# Mutating a nanobody against a NifU N-terminal domain protein

Target, the NIF system FeS cluster assembly NifU N-terminal domain-containing protein from unclassified Pelagibacteraceae: MDLDIIKIASDTTNNKILKDYTHRSKYKNKTCGDIIEMRVNIKKNIIQDIGYQTKSCVYCQASASLISHKLIKKSKNKVNYLLKNLIDYFENEIKPLPKNLNKFNKLFNKKNISRKNCVLMPLIALKKLSIDE

Starting nanobody, numbered sequentially rather than by an antibody scheme: QVQLQESGGGLVQPGGSLRLSCAASGDVFSIQVLGWYRQSPGKQRELVATISSGGDTEHVYSVKGRFTISRENAKNAWYLQMNSLKPEDTGVYYCHAFVYGSGFSWGQGTQVTVSS

The predicted pose of the binder on its target:
Amino acid sequence: MDLDIIKIASDTTNNKILKDYTHRSKYKNKTCGDIIEMRVNIKKNIIQDIGYQTKSCVYCQASASLISHKLIKKSKNKVNYLLKNLIDYFENEIKPLPKNLNKFNKLFNKKNISRKNCVLMPLIALKKLSIDE
Amino acid sequence: QVQLQESGGGLVQPGGSLRLSCAASGDVFSIQVLGWYRQSPGKQRELVATISSGGDTEHVYSVKGRFTISRENAKNAWYLQMNSLKPEDTGVYYCHAFVYGSGFSWGQGTQVTVSS
């Protein structure tokens, strides 16, 4: 296990029930039965807060932690940017992530390809929210 | 839930050795990763070493070759063997488990002081 994965997953700041939300989704990974719920509060095109609840492996928890930190207090347009760059990495091509996504390199790399379904769970849940409309 | 209890800390001279123990109780079969963290005075808690349920180990560069994480399955116990201790290894050492379904569990911490 990469030490950075445990470090990232242990930051549980946003692993919480977000009561004041505008968007909510739930995704279940049918292969392993892991689940994640994501709730997002958007006001004036800015993501005010994100909360996630999950029963999942450590890779999913690390992914959810990184994604929530990256998006809180940012424009909702950044959601589509993350979805495009991070989902395509595992599904289409293995190519370097942009430099402003360097923290995601610890999860989105060749060593973790066997864990891609876990790593992608929060992004799939985020895509289901349709925030970038 | 999982409960974790550390032991084995103490005062030691530079170059000395200590062995920390972490005993787990409760839902121990759900532990996917156990790690040792340390917190030096005035600093944030930092990861030192991990061992997965499959037995894979990793150590941070600053302790590689000096510290060894291990597991004793029969006792539901984990260890951190610390050799060639340096003053910068001083801190509170915590065992920390990722438990599937429950999230993270922390031990209470044990003090390690390396001083001449």
């Amino acid at each position: 296990m990469d030490l950075d994965i445990i470090k990232i997953a242990s930051d549980t700041t946003n692993n919480k029930i977000l009561k004041d939300y505008t968007h909510r989704s739930k995704y279940k990974n049918k292969t392993c039965g892991d689940i994640i719920e994501m709730r997002v509060n958007i006001k004036k095109n800015i993501i005010q807060d994100i909360g996630y609840q999950t029963k999942s492996c450590v890779y999913c928890q690390a992914s959810a932690s990184l994604i929530s930190h990256k998006l809180i207090k940012k424009s909702k347009n950044k959601v589509n940017y993350l979805l495009k760059n991070l989902i395509d990495y595992f599904e289409n091509e293995i190519k370097p992530l942009p430099k402003n996504l360097n923290k995601f390199n610890k999860l989105f790399n060749k060593k973790n390809i066997s864990r891609k379904n876990c790593v992608l769970m929060p992004l799939i849940a985020l895509k289901k929210l349709s925030i970038d409309e | 839930q999982v409960q974790l209890q550390e032991s084995g800390g103490g005062l030691v001279q530079p170059g000395g050795s200590l062995r920390l123990s972490c005993a787990a109780s409760g839902d121990v079969f759900s532990i996917q990763v156990l790690g040792w963290y340390r917190q030096s005075p005035g600093k944030q808690r930092e990861l030192v070493a991990t061992i997965s349920s499959g037995g894979d180990t990793e150590h941070v560069y600053s302790v590689k070759g000096r510290f060894t994480i291990s597991r004793e399955n029969a006792k539901n116990a984990w260890y951190l063997q610390m050799n060639s201790l340096k003053p910068e290894d001083t801190g509170v050492y915590y065992c920390h488990a990722f438990v599937y379904g429950s999230g993270f569990s922390w031990g209470q911490g044990t003090q390690v002081t390396v001083s001449s």

All structures and binding outcomes here are computed predictions, with no affinity measurements behind them.

## 1. E58F

Carrying E58F, the nanobody was probably a weaker binder than the incumbent, at this point the starting design. Its E58, in CDR2, had rested against the target's helical L3. Phenylalanine might seem a natural partner for leucine, but the mutant could not be placed reliably on the target, so the contacts gave no explanation.

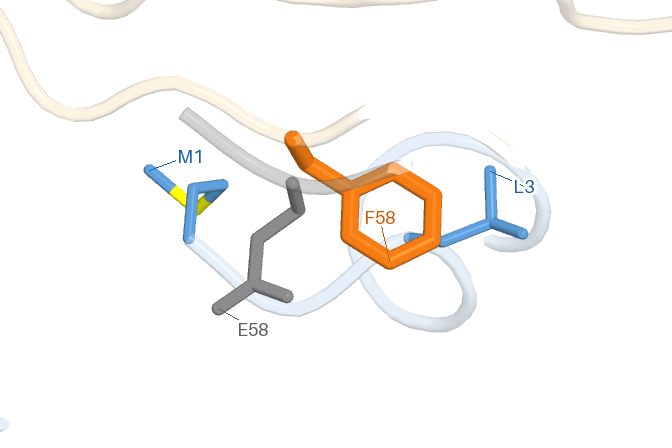
E58F beside target M1 and L3, with the old side chain gray, the new one orange and target residues blue. The close-ups each come from a single predicted structure, whose polar contacts are dashed; a bond that most other predictions lack is treated as absent in the text.

## 2. E58M, Y100Q

My read on E58M with Y100Q was a probable loss in affinity. In CDR3, Y100 had hydrogen-bonded to target D34 and leaned on K55 and S56. Glutamine can donate a hydrogen bond but lacks the broad ring, while methionine removed the charge beside target L3. The docking became uncertain, and either mutation could have been responsible.

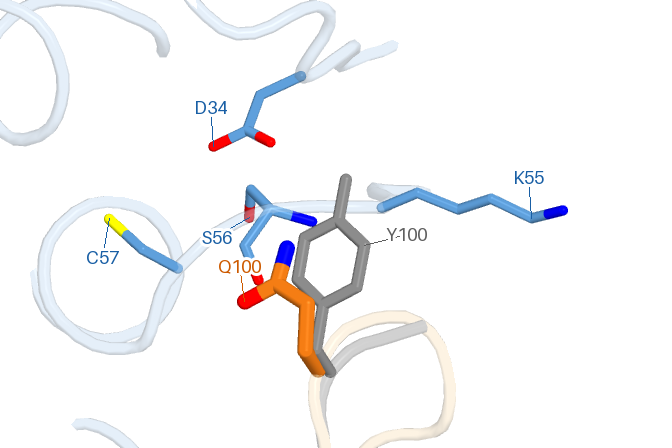
Y100Q near target D34, K55, S56 and C57, with the mutant overlaid on the earlier design's pose.

## 3. F98A, Y100W

Set against the incumbent, the F98A/Y100W mutant showed inferior predicted binding. F98, also in CDR3, had covered target C57, V58 and Q61. Alanine removed that ring, and tryptophan traded the hydroxyl at 100 for a bulkier group. Both could have spoiled the fit, although no dependable complex emerged to show how.

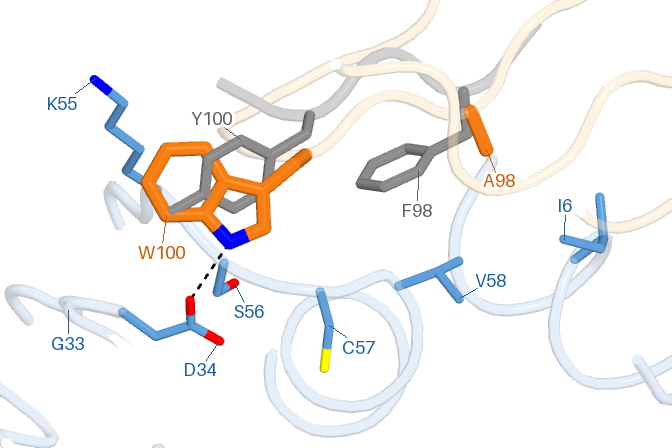
Y100W and F98A among target residues including D34, K55, S56, C57 and V58.

## 4. T50M, F98V, Y100F

As a result of T50M, F98V and Y100F, predicted affinity decreased. Methionine lengthened a CDR2 side chain already touching target L3, valine shortened the one facing V58, and phenylalanine lacked the hydroxyl for bonding to D34. The binding mode was unresolved, and the three effects could not be separated.

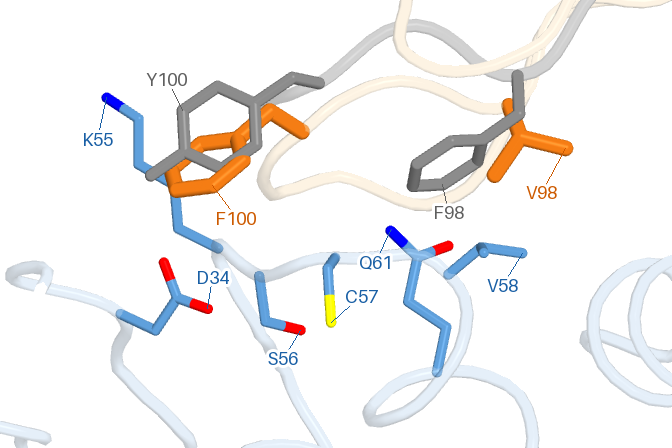
Y100F and F98V near target D34, K55, S56, C57, V58 and Q61.

## 5. F104P

The sequence containing F104P was predicted to bind more tightly and became the incumbent. In CDR3, F104 had lain against target A9 and S10; proline sat against S10 and T12. The nanobody's H96 gained a hydrogen bond to target S10, and both H96 and F98 reached I6, although F98 left C57. I suspect the compact, rigid proline helped the loop settle against this helix.

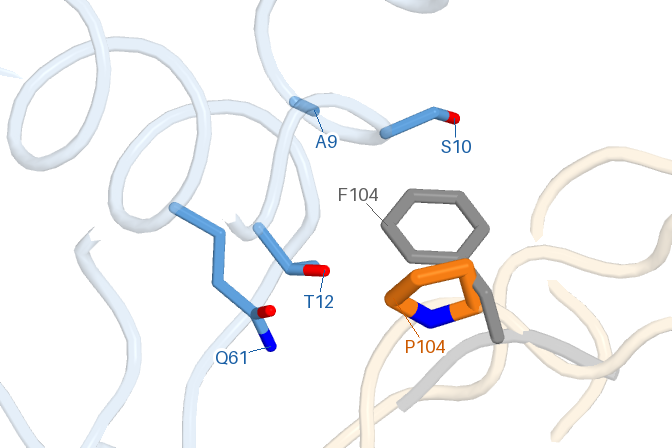
F104P beside target A9, S10, T12 and Q61.

## 6. Q32E, S52M

With Q32E and S52M added, the nanobody was probably a stronger binder, and both were carried forward. In CDR1, Q32 had touched target C57 and hydrogen-bonded to the backbone of V58. Glutamate kept both interactions and also nestled against V58; a carboxylate is a good acceptor for a backbone NH. In CDR2, S52 had lacked a consistent partner, whereas the longer, nonpolar methionine reached target M1. Either mutation might have supplied the gain, which came even as H96 and F98 lost touch with target I6.

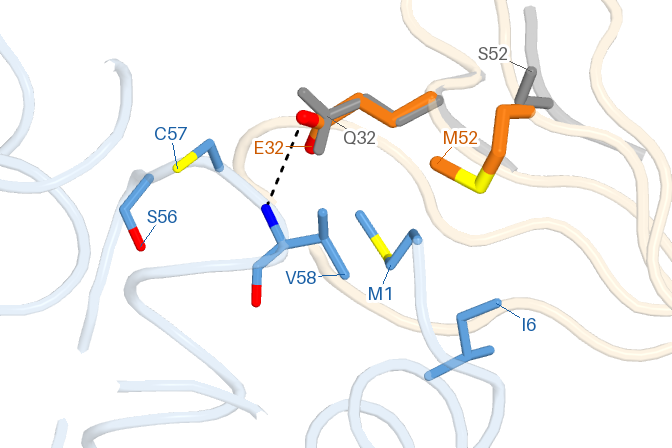
Q32E and S52M with target M1, I6, S56, C57 and V58.

## 7. G103T

I read G103T as a probable large loss in affinity. This CDR3 glycine had only grazed target Q61, and the threonine mutant had no trustworthy placement. A branched side chain may have been too crowded there, or the loop may have needed backbone angles that suit glycine.

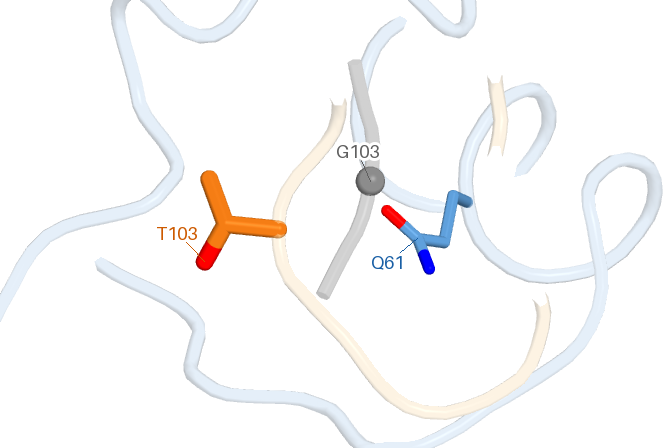
G103T near target Q61, with the mutant superposed on the earlier design's pose.

## 8. E32D, F98P, Y100W

Compared with the incumbent, the E32D/F98P/Y100W mutant was far inferior in predicted binding. Aspartate shortened the side chain that reached the target's V58 backbone. Proline removed the ring now lying against target A9, V58 and Q61, and tryptophan replaced a tyrosine contacting D34 and K55 through C57. With three anchors altered and no convincing complex, I could not single one out.

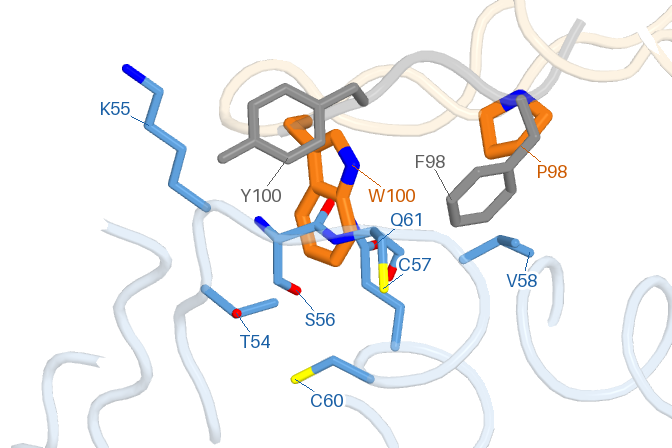
Y100W and F98P near target K55, S56, C57, V58 and Q61, with the mutant overlaid on the earlier design's pose.

## 9. E58I

Following E58I, predicted affinity fell sharply, and the model no longer settled on an orientation. As with E58F, a lone hydrophobic replacement beside target L3 had fared worse than glutamate. Perhaps the glutamate offered its methylenes to the leucine while keeping its charge in water, but that contact hardly explained so large an effect.

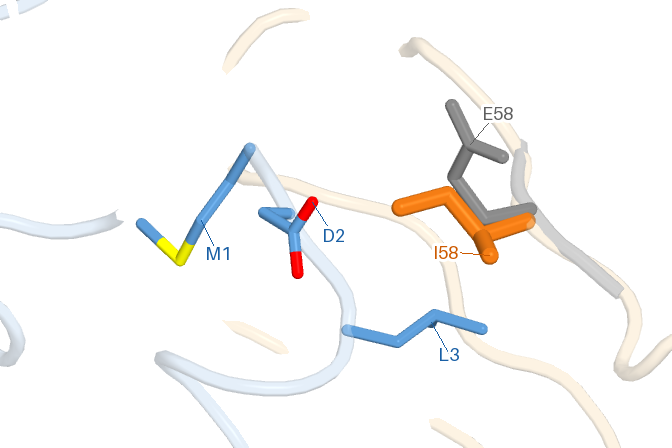
E58I near target M1, D2 and L3, with the mutant superposed on the earlier design's pose.

## 10. F98W, G101N

The sequence containing F98W and G101N was predicted to bind far more loosely. In CDR3, the G101 backbone had hydrogen-bonded to the target's S56 backbone and to Q61. Asparagine might have disturbed that arrangement, or tryptophan might have overfilled the space by target A9, V58 and Q61. The modelled complex was too uncertain to decide.

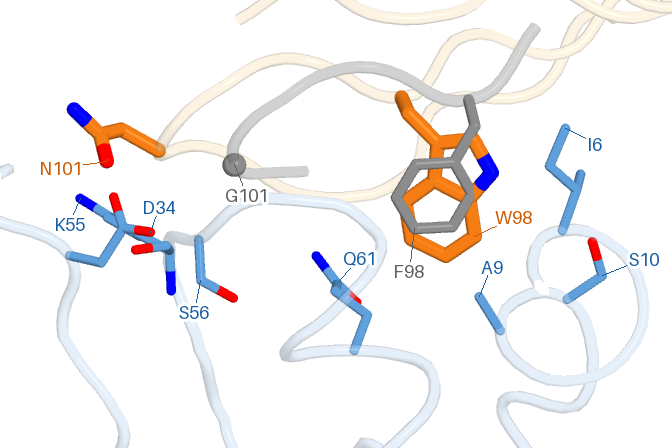
F98W and G101N among target residues including A9, S10, D34, S56 and Q61.

## 11. Y100L

Carrying Y100L alone, the nanobody was probably a much weaker binder, with no well-defined position on the target. Leucine offered neither a hydrogen bond to target D34 nor a flat face for K55, S56 and C57. I inferred that tyrosine's particular pairing of ring and hydroxyl mattered, consistent with the earlier mutants containing glutamine, tryptophan or phenylalanine here.

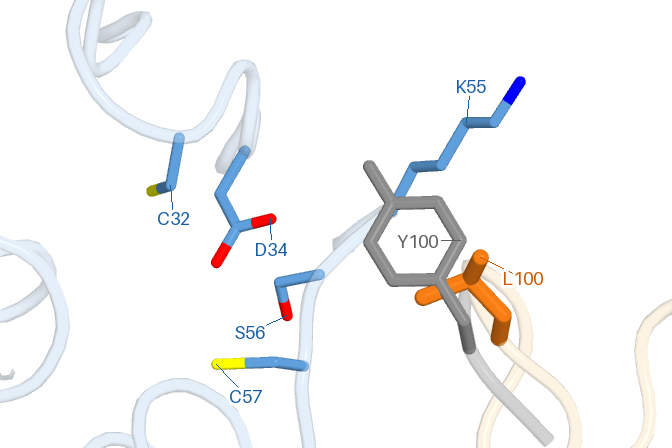
Y100L beside target C32, D34, K55, S56 and C57.

## 12. F29S, H59L, G101R

My reading of F29S, H59L and G101R was a probable large gain in affinity, and this mutant became the incumbent. Position 29 in CDR1 made no lasting contact before or after, and 59 in CDR2 still only brushed target L3. R101 kept the backbone hydrogen bond to target S56 and lost the one to Q61. It added a salt bridge to D34, a hydrogen bond to the C32 backbone and contact with K55. A long, positive side chain suited this acidic spot, making arginine the likeliest contributor, though it was not tested alone.

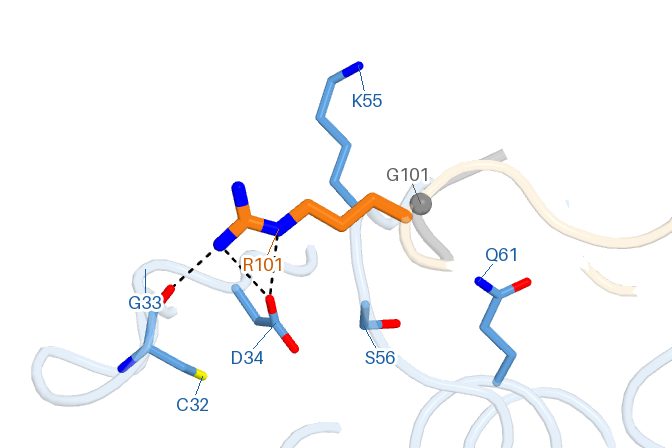
G101R with target C32, G33, D34, K55, S56 and Q61.

## 13. M52S, L59H, R101G

Against the incumbent, the M52S/L59H/R101G mutant had inferior predicted binding. These reversions gave up position 52's contact with target M1 and the arginine's contacts with C32, D34 and K55, while 59 stayed marginal. Glycine regained its bond to target Q61, and Y100 picked up K55, evidently without compensating. This supported a role for M52, R101 or both.

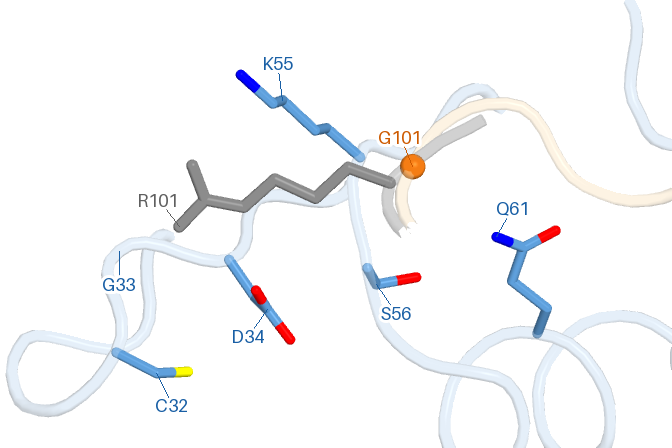
R101G with target C32, G33, D34, K55, S56 and Q61.

## 14. L59R, R101M

With L59R and R101M, predicted affinity dropped steeply and no reliable complex remained. Methionine kept much of arginine's length but could not form the salt bridge to target D34 or donate a hydrogen bond to the C32 backbone. That was a plausible cause, although the new charge at 59, near target L3, might also have contributed.

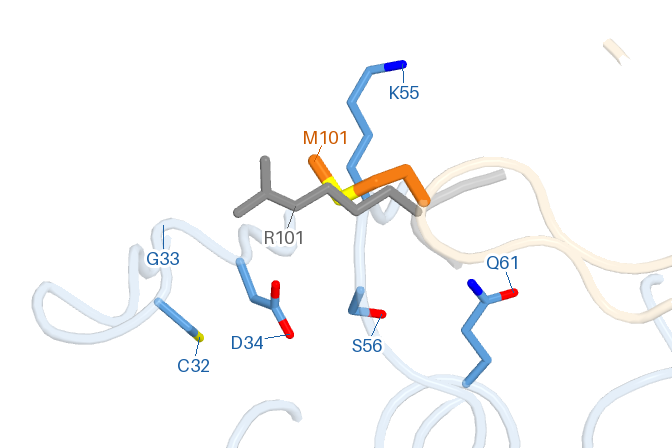
R101M with target C32, G33, D34, K55, S56 and Q61.

## 15. E32Y

The E32Y sequence was predicted to bind much more loosely, and its docking was uncertain. Glutamate had fitted against target C57 and V58 while bonding to the V58 backbone. Glutamine had also made that bond, so I suspect the site favored an acceptor at their shared reach, which the bulky tyrosine could not provide.

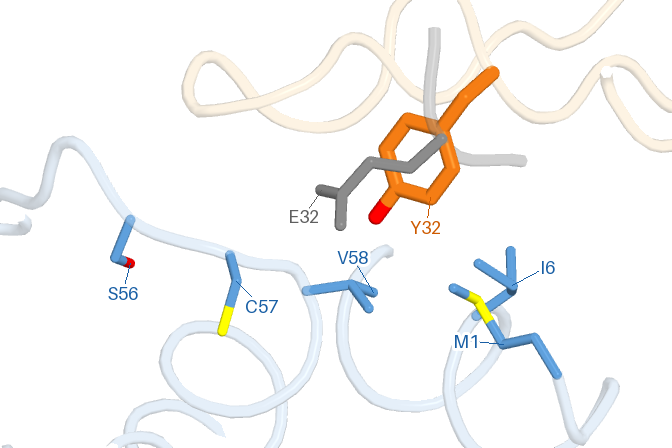
E32Y near target M1, I6, S56, C57 and V58.

## 16. F98V

Bearing F98V alone, the nanobody was probably a far weaker binder. Phenylalanine had spanned target A9, V58 and Q61, whereas valine reached only V58. New contacts appeared, from the nanobody's Y37 and H96 to target S10 and from its V99 backbone to Q61, but apparently could not make up for the ring.

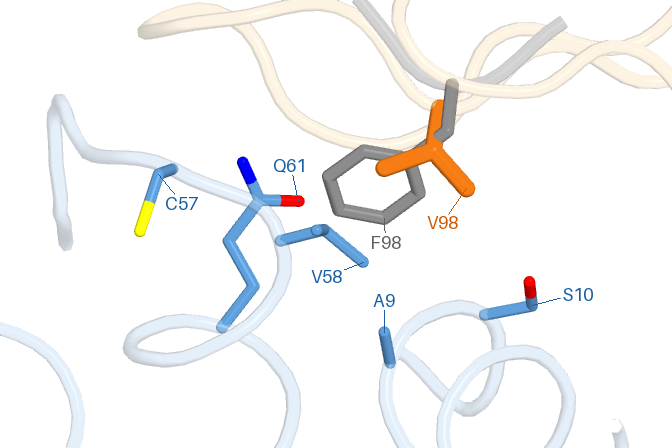
F98V beside target A9, S10, C57, V58 and Q61.

## What the predictions favor

The best design was mutant 12, carrying F29S, Q32E, S52M, H59L, G101R and F104P. Its interface was confidently modelled, and its predicted binding was far better than that of the start.

Final sequence: QVQLQESGGGLVQPGGSLRLSCAASGDVSSIEVLGWYRQSPGKQRELVATIMSGGDTELVYSVKGRFTISRENAKNAWYLQMNSLKPEDTGVYYCHAFVYRSGPSWGQGTQVTVSS

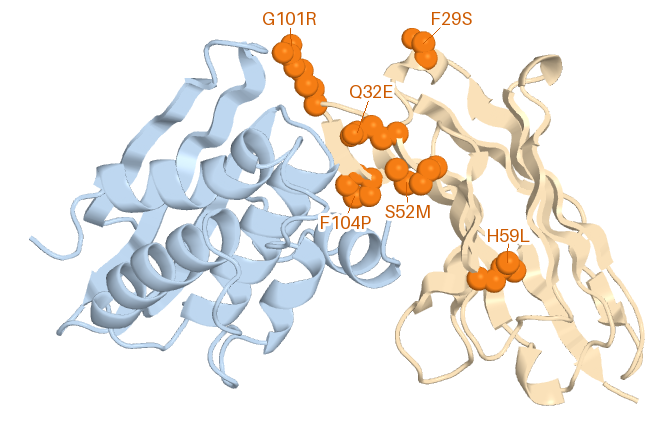
The whole final complex, with the target pale blue, the nanobody pale orange and side chains that differ from the start as orange spheres.

Around target D34 and K55 through C57, the predictions favor tyrosine at nanobody position 100 and arginine at 101, both bonding to D34. They favor phenylalanine at 98 to span target A9, V58 and Q61, and glutamate at 32 to meet the V58 backbone. Along the target's N-terminal stretch, V33, L47, T50, M52 and E58 together cover M1, L3 and I6, while H96 bonds to S10 and a compact P104 sits by S10 and T12.

Single mutations argue against hydrophobic replacements at nanobody position 58, tyrosine at 32, valine at 98, leucine at 100 and threonine in place of G103. The evidence for E32, M52 and R101 over the starting residues is less direct, because they arrived alongside other mutations. Overall, the predictions favor matching the target's shape and polar groups over adding bulk or hydrophobicity.